Engineer: The target is a WD40 repeat domain-containing protein from a Candidatus Poseidoniales archaeon.

Target sequence: MVSVAISTDGEYIAAGSRDQKIYLFNKNSSTPLWNYFTGRLVWTVSISADGEYIAAGSYDDKVYLFGKDSSTPLWSYTTGSDVISVAISANG

Starting nanobody, numbered sequentially along the chain: QVQLQESGGGLVQPGGSLRLSCAASGRTSSDSAYSWFRQAPGKEREFVAVAFFKYGVSFYADSVQGRFTVSRDDAKNTVYLQMNSLKPEDTAVYYCAIMQRLPSGGTETYWGQGTQVTVSA

Modelled complex:
């Protein structure tokens, strides 16, 4: 797991992973509610306080938005550049 | 159709702060995503921040995490980028963008014309 986010009530856990997937878990199970394959490392996730929405950034140059009930993104947005390569360039 | 106008750029010393504004005119959707990008001379445009205000989620490029904050004033239909602890590497033209969902299931993105931020002694 590269990034983890937990809803305020502790019921939902979003995770970004080195296996190139975005995961959503319920707190009571190690089996994901769903996952989504991006094809590149998922470096960050964010979850709304009520657990209803998940956002994630991936090295596929996209930002994703999901509702908690589906692995089909509500939105995807292409940035046109690699977000992590930008961070490496700024530091290096 | 949405039109965007950035303002608030300028010259600032390292360690200083600026707040950029992005005033939107035209029809904006409550589920729009608001983002900031920047482009330094001779470099590709790079992601800075995105906020989904309706959904309560946002995130930032690693290089600005903890220093920059996106916020919105709905009464003015204006989004802000608060930039603190500025560094020379933050020197760039900053662009705002609004992404809106189309009824057909795709997205449409509107870009501002940019505002210059220069960080130097």
């Amino acid at each position: 797991m590269v990034s983890v986010a937990i809803s305020t009530d502790g019921e939902y856990i979003a995770a970004g992973s080195r296996d190139q997937k975005i995961y959503l878990f319920n707190k009571n199970s190690s089996t994901p509610l769903w996952n989504y394959f991006t094809g590149r490392l998922v470096w960050t996730v964010s979850i709304s306080a009520d657990g209803e929405y998940i956002a994630a950034g991936s090295y596929d140059d996209k930002v994703y938005l999901f509702g908690k009930d589906s692995s089909t993104p509500l939105w995807s947005y292409t940035t046109g550049s690699d977000v992590i390569s930008v961070a490496i360039s700024a530091n290096g | 159709q949405v039109q965007l106008q950035e303002s608030g750029g300028g010259l600032v010393q390292p360690g200083g702060s600026l707040r950029l504004s992005c005033a939107a005119s035209g029809r904006t959707s409550s589920d729009s995503a608001y983002s900031w990008f920047r482009q330094a001379p001779g470099k590709e445009r790079e992601f800075v921040a995105v906020a989904f205000f309706k959904y309560g989620v946002s995130f930032y490029a690693d290089s600005v995490q903890g220093r920059f904050t996106v916020s919105r004033d709905d009464a003015k239909n204006t989004v802000y980028l608060q930039m603190n602890s500025l560094k020379p590497e933050d020197t760039a033209v900053y662009y705002c963008a609004i992404m809106q969902r189309l009824p057909s299931g795709g997205t449409e993105t509107y870009w501002g014309q940019g505002t210059q931020v220069t960080v130097s002694a």

Analyst: All structures and binding effects discussed here are computed predictions, and none is an experimental measurement.

Engineer: The first trial makes two changes in the binder's CDR2, F52Y and Y55F. What happens?

Analyst: Predicted binding is reduced. In the starting design, F52 rests against target V63 and L65, and Y55 against target Y53 and L65. The variant has no reliable placement on the target, so its contacts are unknown. Both rings remain, which suggests that the location of the hydroxyl matters, but either change could be responsible. The starting design remains the incumbent.

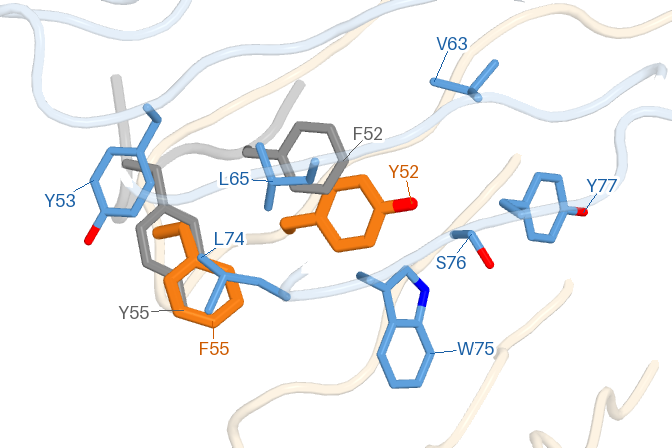
F52Y and Y55F near target Y53, V63, L65 and W75, with old side chains in gray, new ones in orange and target residues in blue. Only one of the repeated predictions is pictured each time, with dashes for its possible hydrogen bonds; some don't hold up in repeat predictions, and the text doesn't count them.

Engineer: What about S32L in CDR1 together with F52K?

Analyst: The modelled interaction gets weaker, and neither change is kept. Beforehand, S32 only grazes target W75, while F52 lies against target V63 and L65. Afterwards, the binding geometry is uncertain. A charged lysine plausibly suits those nonpolar neighbours poorly, though the leucine may contribute too.

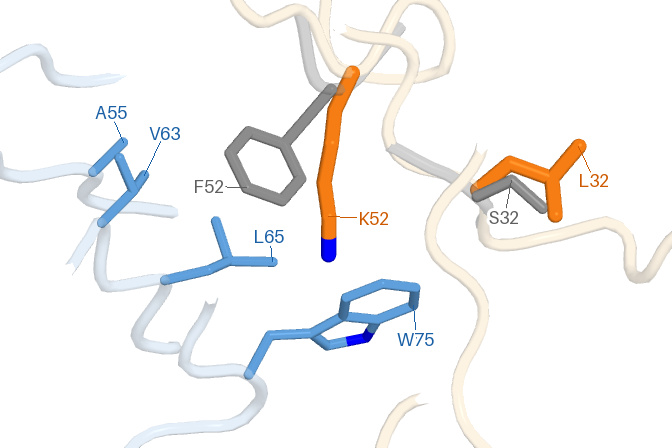
F52K and S32L, laid onto the earlier design's pose, with target A55, V63, L65 and W75.

Engineer: How does D31L, in CDR1, fare alone?

Analyst: Its predicted effect is positive, and it becomes the incumbent. Both aspartate and leucine merely brush target W75, but the whole binder shifts. Binder S35 gains a hydrogen bond to target Y77, F52 meets that same ring, and F47 reaches target I84. Meanwhile, binder F37, F52 and V57 lose contact with target T79, V63 and I47, respectively. The benefit probably comes from this new seating more than from anything the leucine touches.

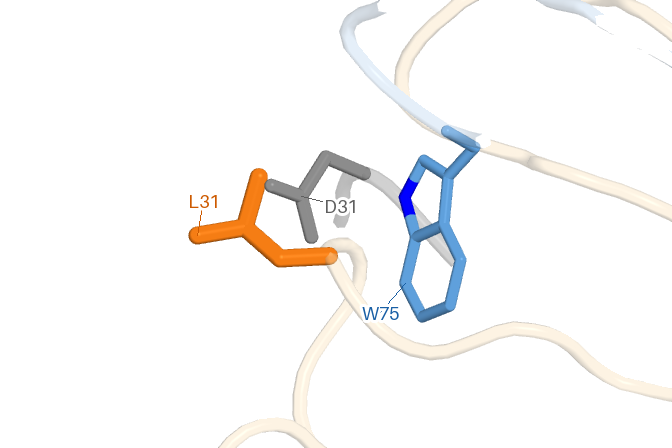
D31L beside target W75.

Engineer: On that background, what do V57Y in CDR2 and R101F in CDR3 do?

Analyst: They give a far poorer predicted binder, so both are dropped. In the incumbent, V57 nestles against target L65 and I88, while R101 lies along target W75 and hydrogen-bonds to the backbone of target L74. The variant cannot be placed with confidence. Tyrosine may be too bulky for the valine's space, and a phenylalanine side chain cannot donate a hydrogen bond, but the trial does not separate these possibilities.

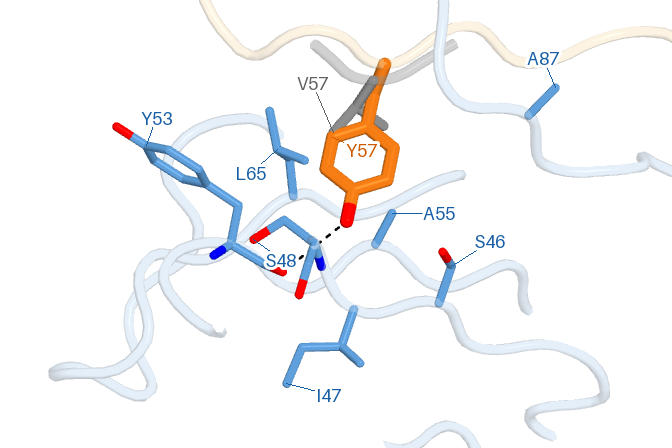
V57Y among target residues including I47, Y53, L65 and A87.

Engineer: And M99K, in CDR3?

Analyst: Predicted binding is improved, and M99K joins D31L in the incumbent. Lysine lies against target W75 and Y77, as methionine does, and binder G56 gains a backbone hydrogen bond to target S89. Lysine keeps a long, flexible chain and adds a positive charge, which aromatic faces can attract. Such a cation–π interaction is one possible explanation, and the new backbone bond is another.

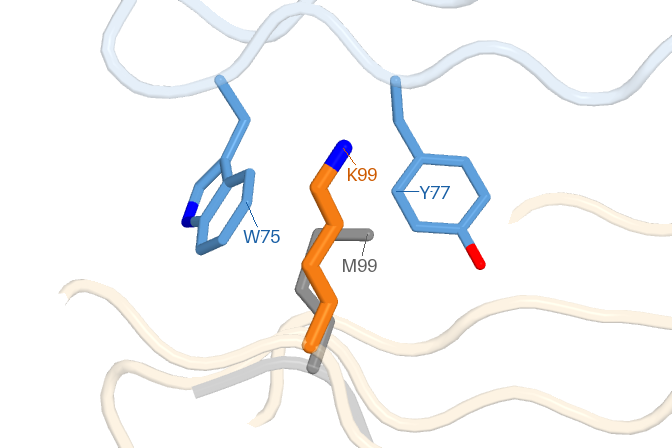
M99K with target W75 and Y77.

Engineer: What does S32L do without an accompanying change?

Analyst: The predicted effect is negative, so serine stays. Either residue makes only glancing contact with target W75, but with leucine here, the neighbouring binder L31 loses the backbone hydrogen bond it makes to that tryptophan in the incumbent. The larger side chain may disturb the shape of CDR1.

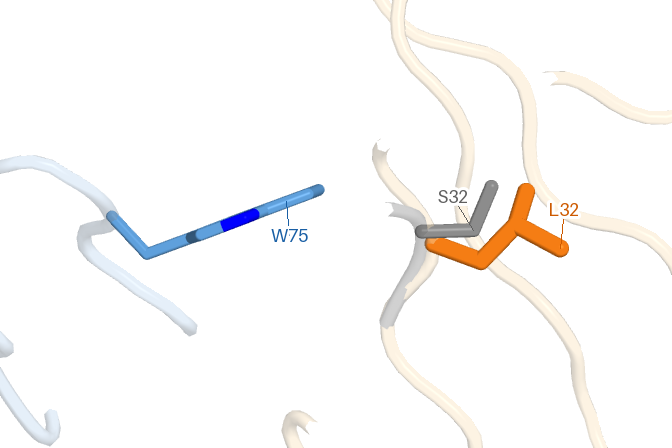
S32L beside target W75.

Engineer: The next trial pairs V50R and S58A, both in CDR2. How does it come out?

Analyst: The modelled interaction gets much weaker, and the incumbent stands. There, V50 touches target Y77, and S58 forms a backbone-to-backbone hydrogen bond with target A87. No dependable pose emerges for the variant. Alanine can in principle keep a backbone bond, so I suspect the long, charged arginine in a compact site, although neither change is isolated.

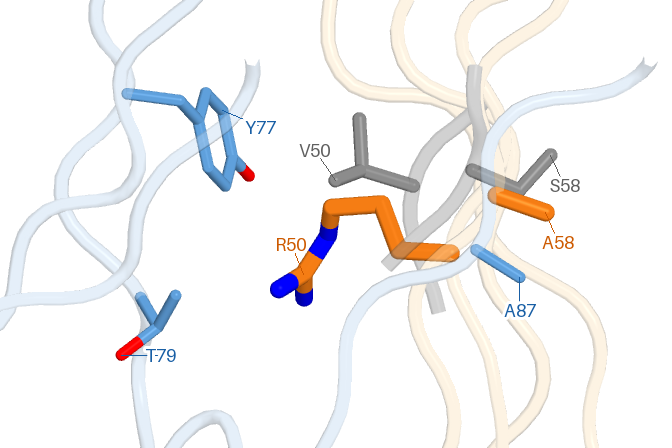
V50R and S58A with target Y77, T79 and A87.

Engineer: What comes of R101K in CDR3?

Analyst: Predicted binding is essentially unchanged, and arginine is retained. Lysine reproduces both the hydrogen bond to the backbone of target L74 and the contact with target W75. A long, positively charged donor seems sufficient here, with no special need for arginine's guanidinium group.

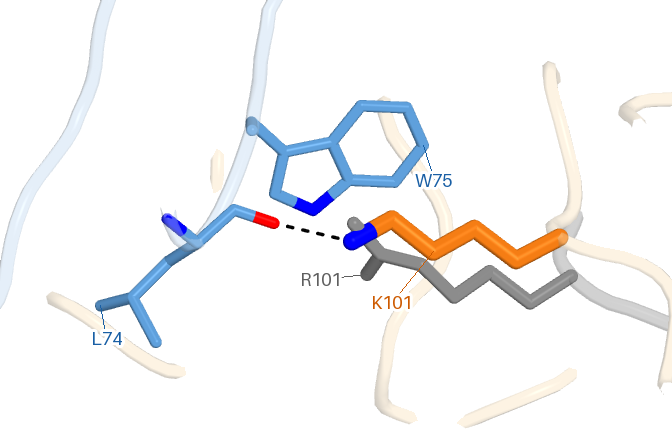
R101K with target L74 and W75.

Engineer: How about F53Y in the binder's CDR2?

Analyst: That variant is expected to be a much weaker binder and is set aside. F53 only skims target G92, yet with tyrosine the binder has no trustworthy placement. Such a faint contact does not explain why an added hydroxyl costs so much.

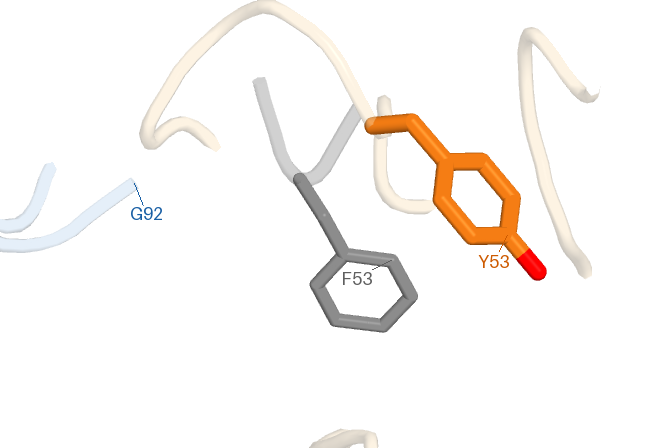
F53Y, laid onto the earlier design's pose, near target G92.

Engineer: Now L31D restores the original CDR1 residue, alongside S58F in CDR2. What is the result?

Analyst: This is a far better predicted binder, and it becomes the incumbent. Where L31 hydrogen-bonds to target W75 through its backbone, D31 now makes a hydrogen bond that appears to use its side chain. A carboxylate is a good acceptor for the indole NH. F58 keeps the serine's backbone bond to target A87, with no new contact evident for the ring.

Engineer: How does that square with the earlier gain from D31L?

Analyst: In the starting pose, aspartate hardly reaches target W75. The binder has since shifted and acquired K99 and F58, so the value of aspartate may depend on its surroundings. This trial cannot divide the credit between its two changes.

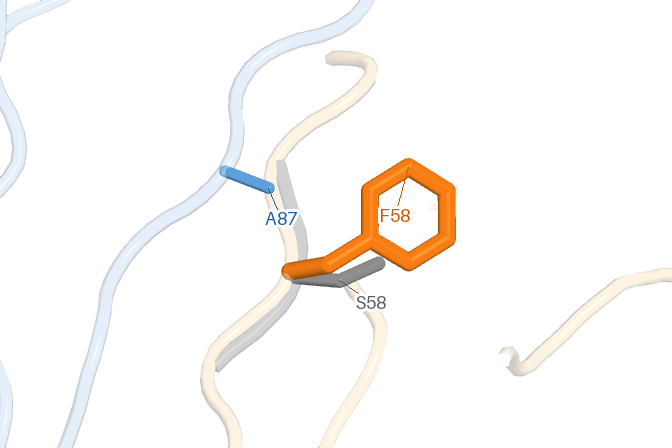
S58F beside target A87.

Engineer: What happens with D31V on this incumbent?

Analyst: Predicted binding is sharply reduced, so aspartate stays. Valine loses the hydrogen bond to target W75 and makes only marginal contact. That supports a role for the bond in the present design, even though nonpolar leucine is favored in the starting design, where aspartate has no such bond to lose.

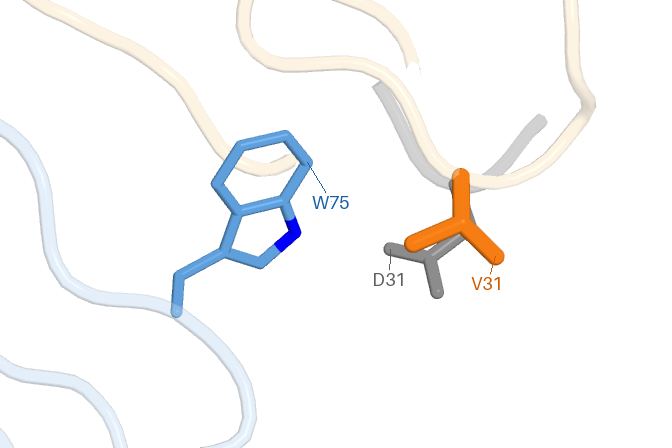
D31V beside target W75.

Engineer: And K54L, in CDR2?

Analyst: The predicted effect is neutral, and the change is not kept. Neither lysine nor leucine engages the target consistently, which probably explains why trading a charge for a hydrophobic group matters so little.

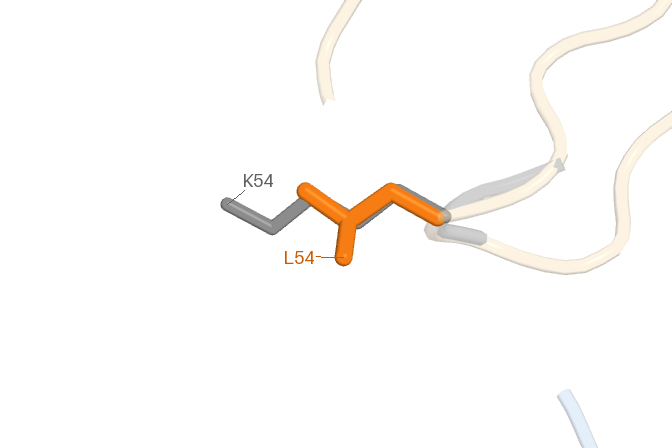
K54L, with no target residue close enough to be drawn.

Engineer: What does E108Q do in CDR3?

Analyst: The modelled interaction stays about as strong, and the incumbent keeps glutamate. Neither the acid nor its amide has a lasting contact with the target, so this negative charge appears to play little part at the interface.

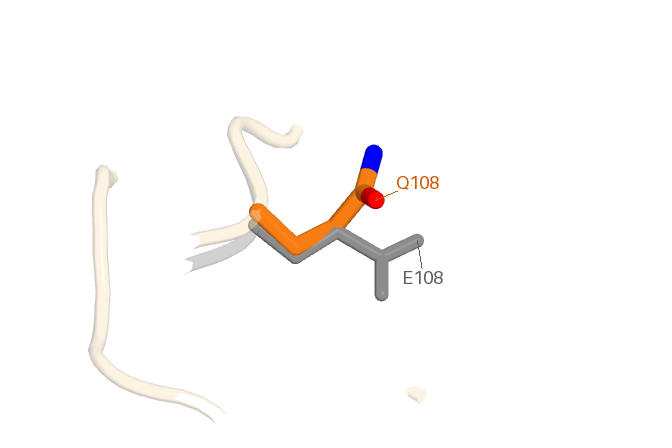
E108Q, with no target residue near enough to show.

Engineer: How do Q100R and S104R fare together in the same loop?

Analyst: Predicted binding is about unchanged, so neither carries forward. Q100 lightly brushes target W75, whereas R100 has no persistent contact, and position 104 has none before or after. Binder T107 does gain contact with target W75, without a net benefit. Extra positive charge in CDR3 seems to offer little when it lacks a partner.

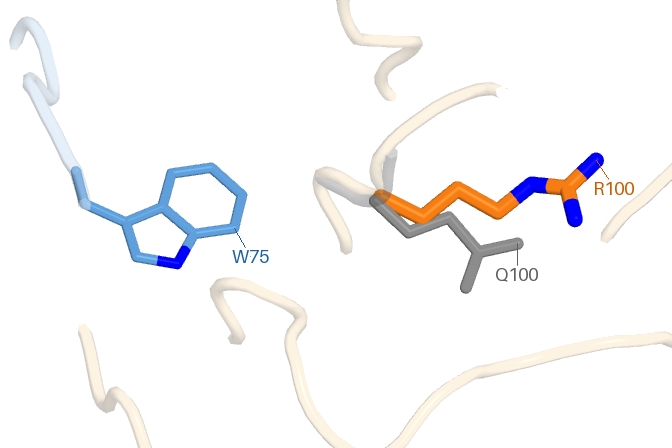
Q100R near target W75.

Engineer: What about F58N, in CDR2?

Analyst: It makes a poorer predicted binder, and phenylalanine stays. Both residues hold the backbone hydrogen bond to target A87, so the contacts do not account for the difference. Phenylalanine generally favors an extended strand more than asparagine or serine does, and it might steady the backbone for pairing, but that is an inference.

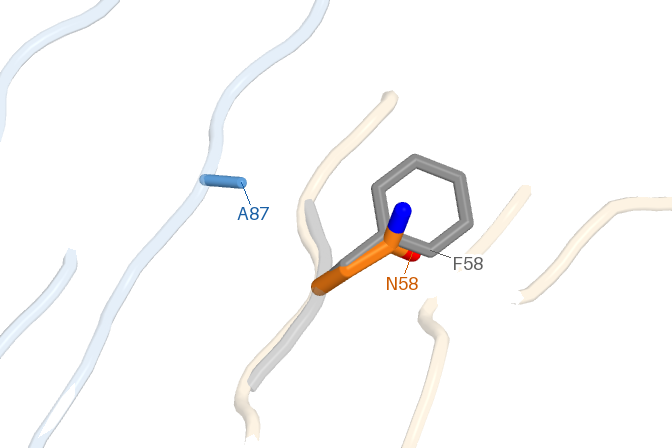
F58N beside target A87.

Engineer: How does the design respond to F52I in that loop?

Analyst: The predicted effect is strongly negative, so F52 is kept. Its ring spans target L65, W75 and Y77, while isoleucine reaches only W75. Binder A33 also loses contact with that tryptophan, and D31 trades its hydrogen bond to it for one made through the backbone. A new contact between binder F37 and target Y77 does not compensate. Hydrophobicity alone appears insufficient, and the site probably needs the reach of a flat ring.

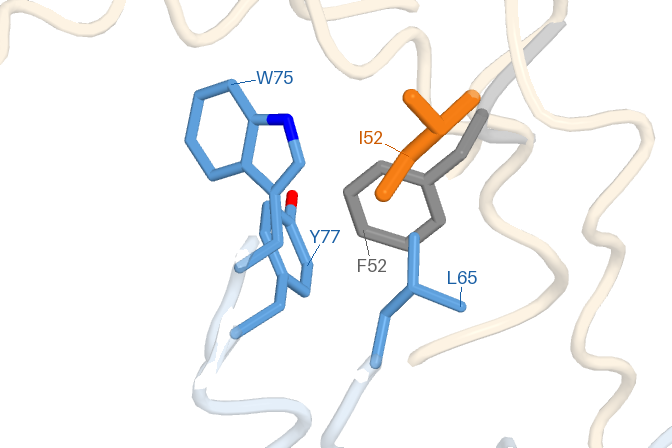
F52I with target L65, W75 and Y77.

Engineer: And V50L, also in CDR2?

Analyst: The variant is expected to bind about equally well, and valine is retained. Leucine preserves the contact with target Y77, while binder F52 loses its own contact with that ring. The larger side chain may take over some of the packing, leaving little net difference.

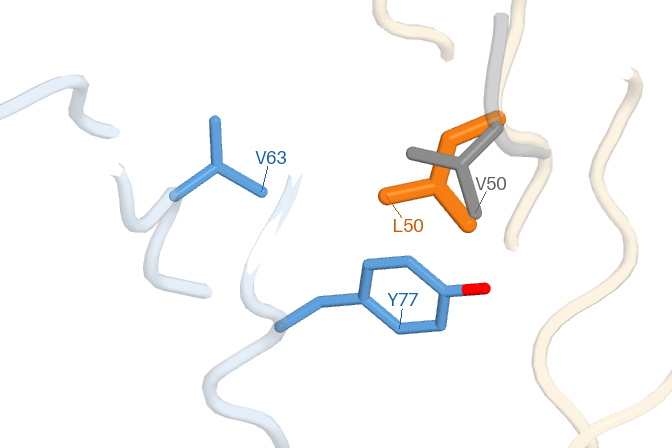
V50L with target V63 and Y77.

Engineer: Which design is best overall?

Analyst: It is the incumbent produced by L31D and S58F, which is expected to be a far stronger binder than the start and has a confidently predicted interface. Because position 31 returns to aspartate, it differs from the start only by S58F and M99K.

Final sequence: QVQLQESGGGLVQPGGSLRLSCAASGRTSSDSAYSWFRQAPGKEREFVAVAFFKYGVFFYADSVQGRFTVSRDDAKNTVYLQMNSLKPEDTAVYYCAIKQRLPSGGTETYWGQGTQVTVSA

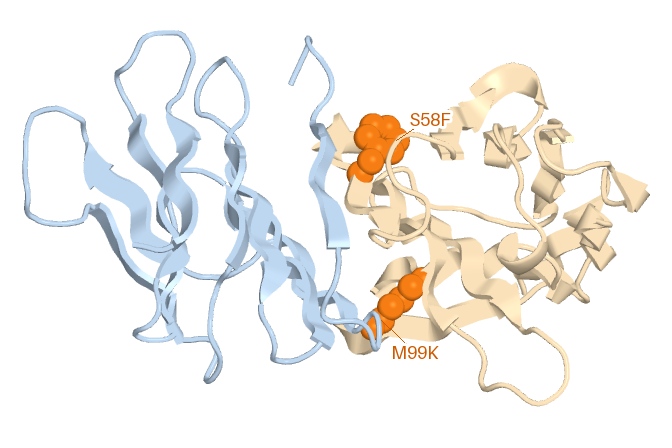
The whole final complex, with the target in pale blue, the binder in pale orange and the side chains of S58F and M99K as orange spheres.

Engineer: What does this target want from a binder?

Analyst: The predictions favor surrounding target W75 and Y77 with both packing and polar partners. On the binder, that means lysine over methionine at 99, arginine or lysine at 101, and aspartate at 31 when the pose lets it hydrogen-bond to the tryptophan. Phenylalanine at 52 bridges both rings and target L65, while valine or leucine serves at 50. Binder A33 and S35 also meet this patch, though neither is varied.

The modelled interface also relies on backbone pairing, with binder G56, F58, Y60 and D62 bonded to target S89, A87, S85 and V83, respectively. Even there the side chain matters, since phenylalanine is favored over asparagine at 58. Binder F47, Y55, V57 and F59 cover the largely nonpolar surface nearby.

The predictions argue against isoleucine at binder position 52, leucine at 32, tyrosine at 53 and valine at 31. The pairs F52Y with Y55F, S32L with F52K, V57Y with R101F, and V50R with S58A are disfavored too, although individual blame is uncertain. The changes tried at 54, 100, 104 and 108, which have little or no target contact, offer no predicted gain.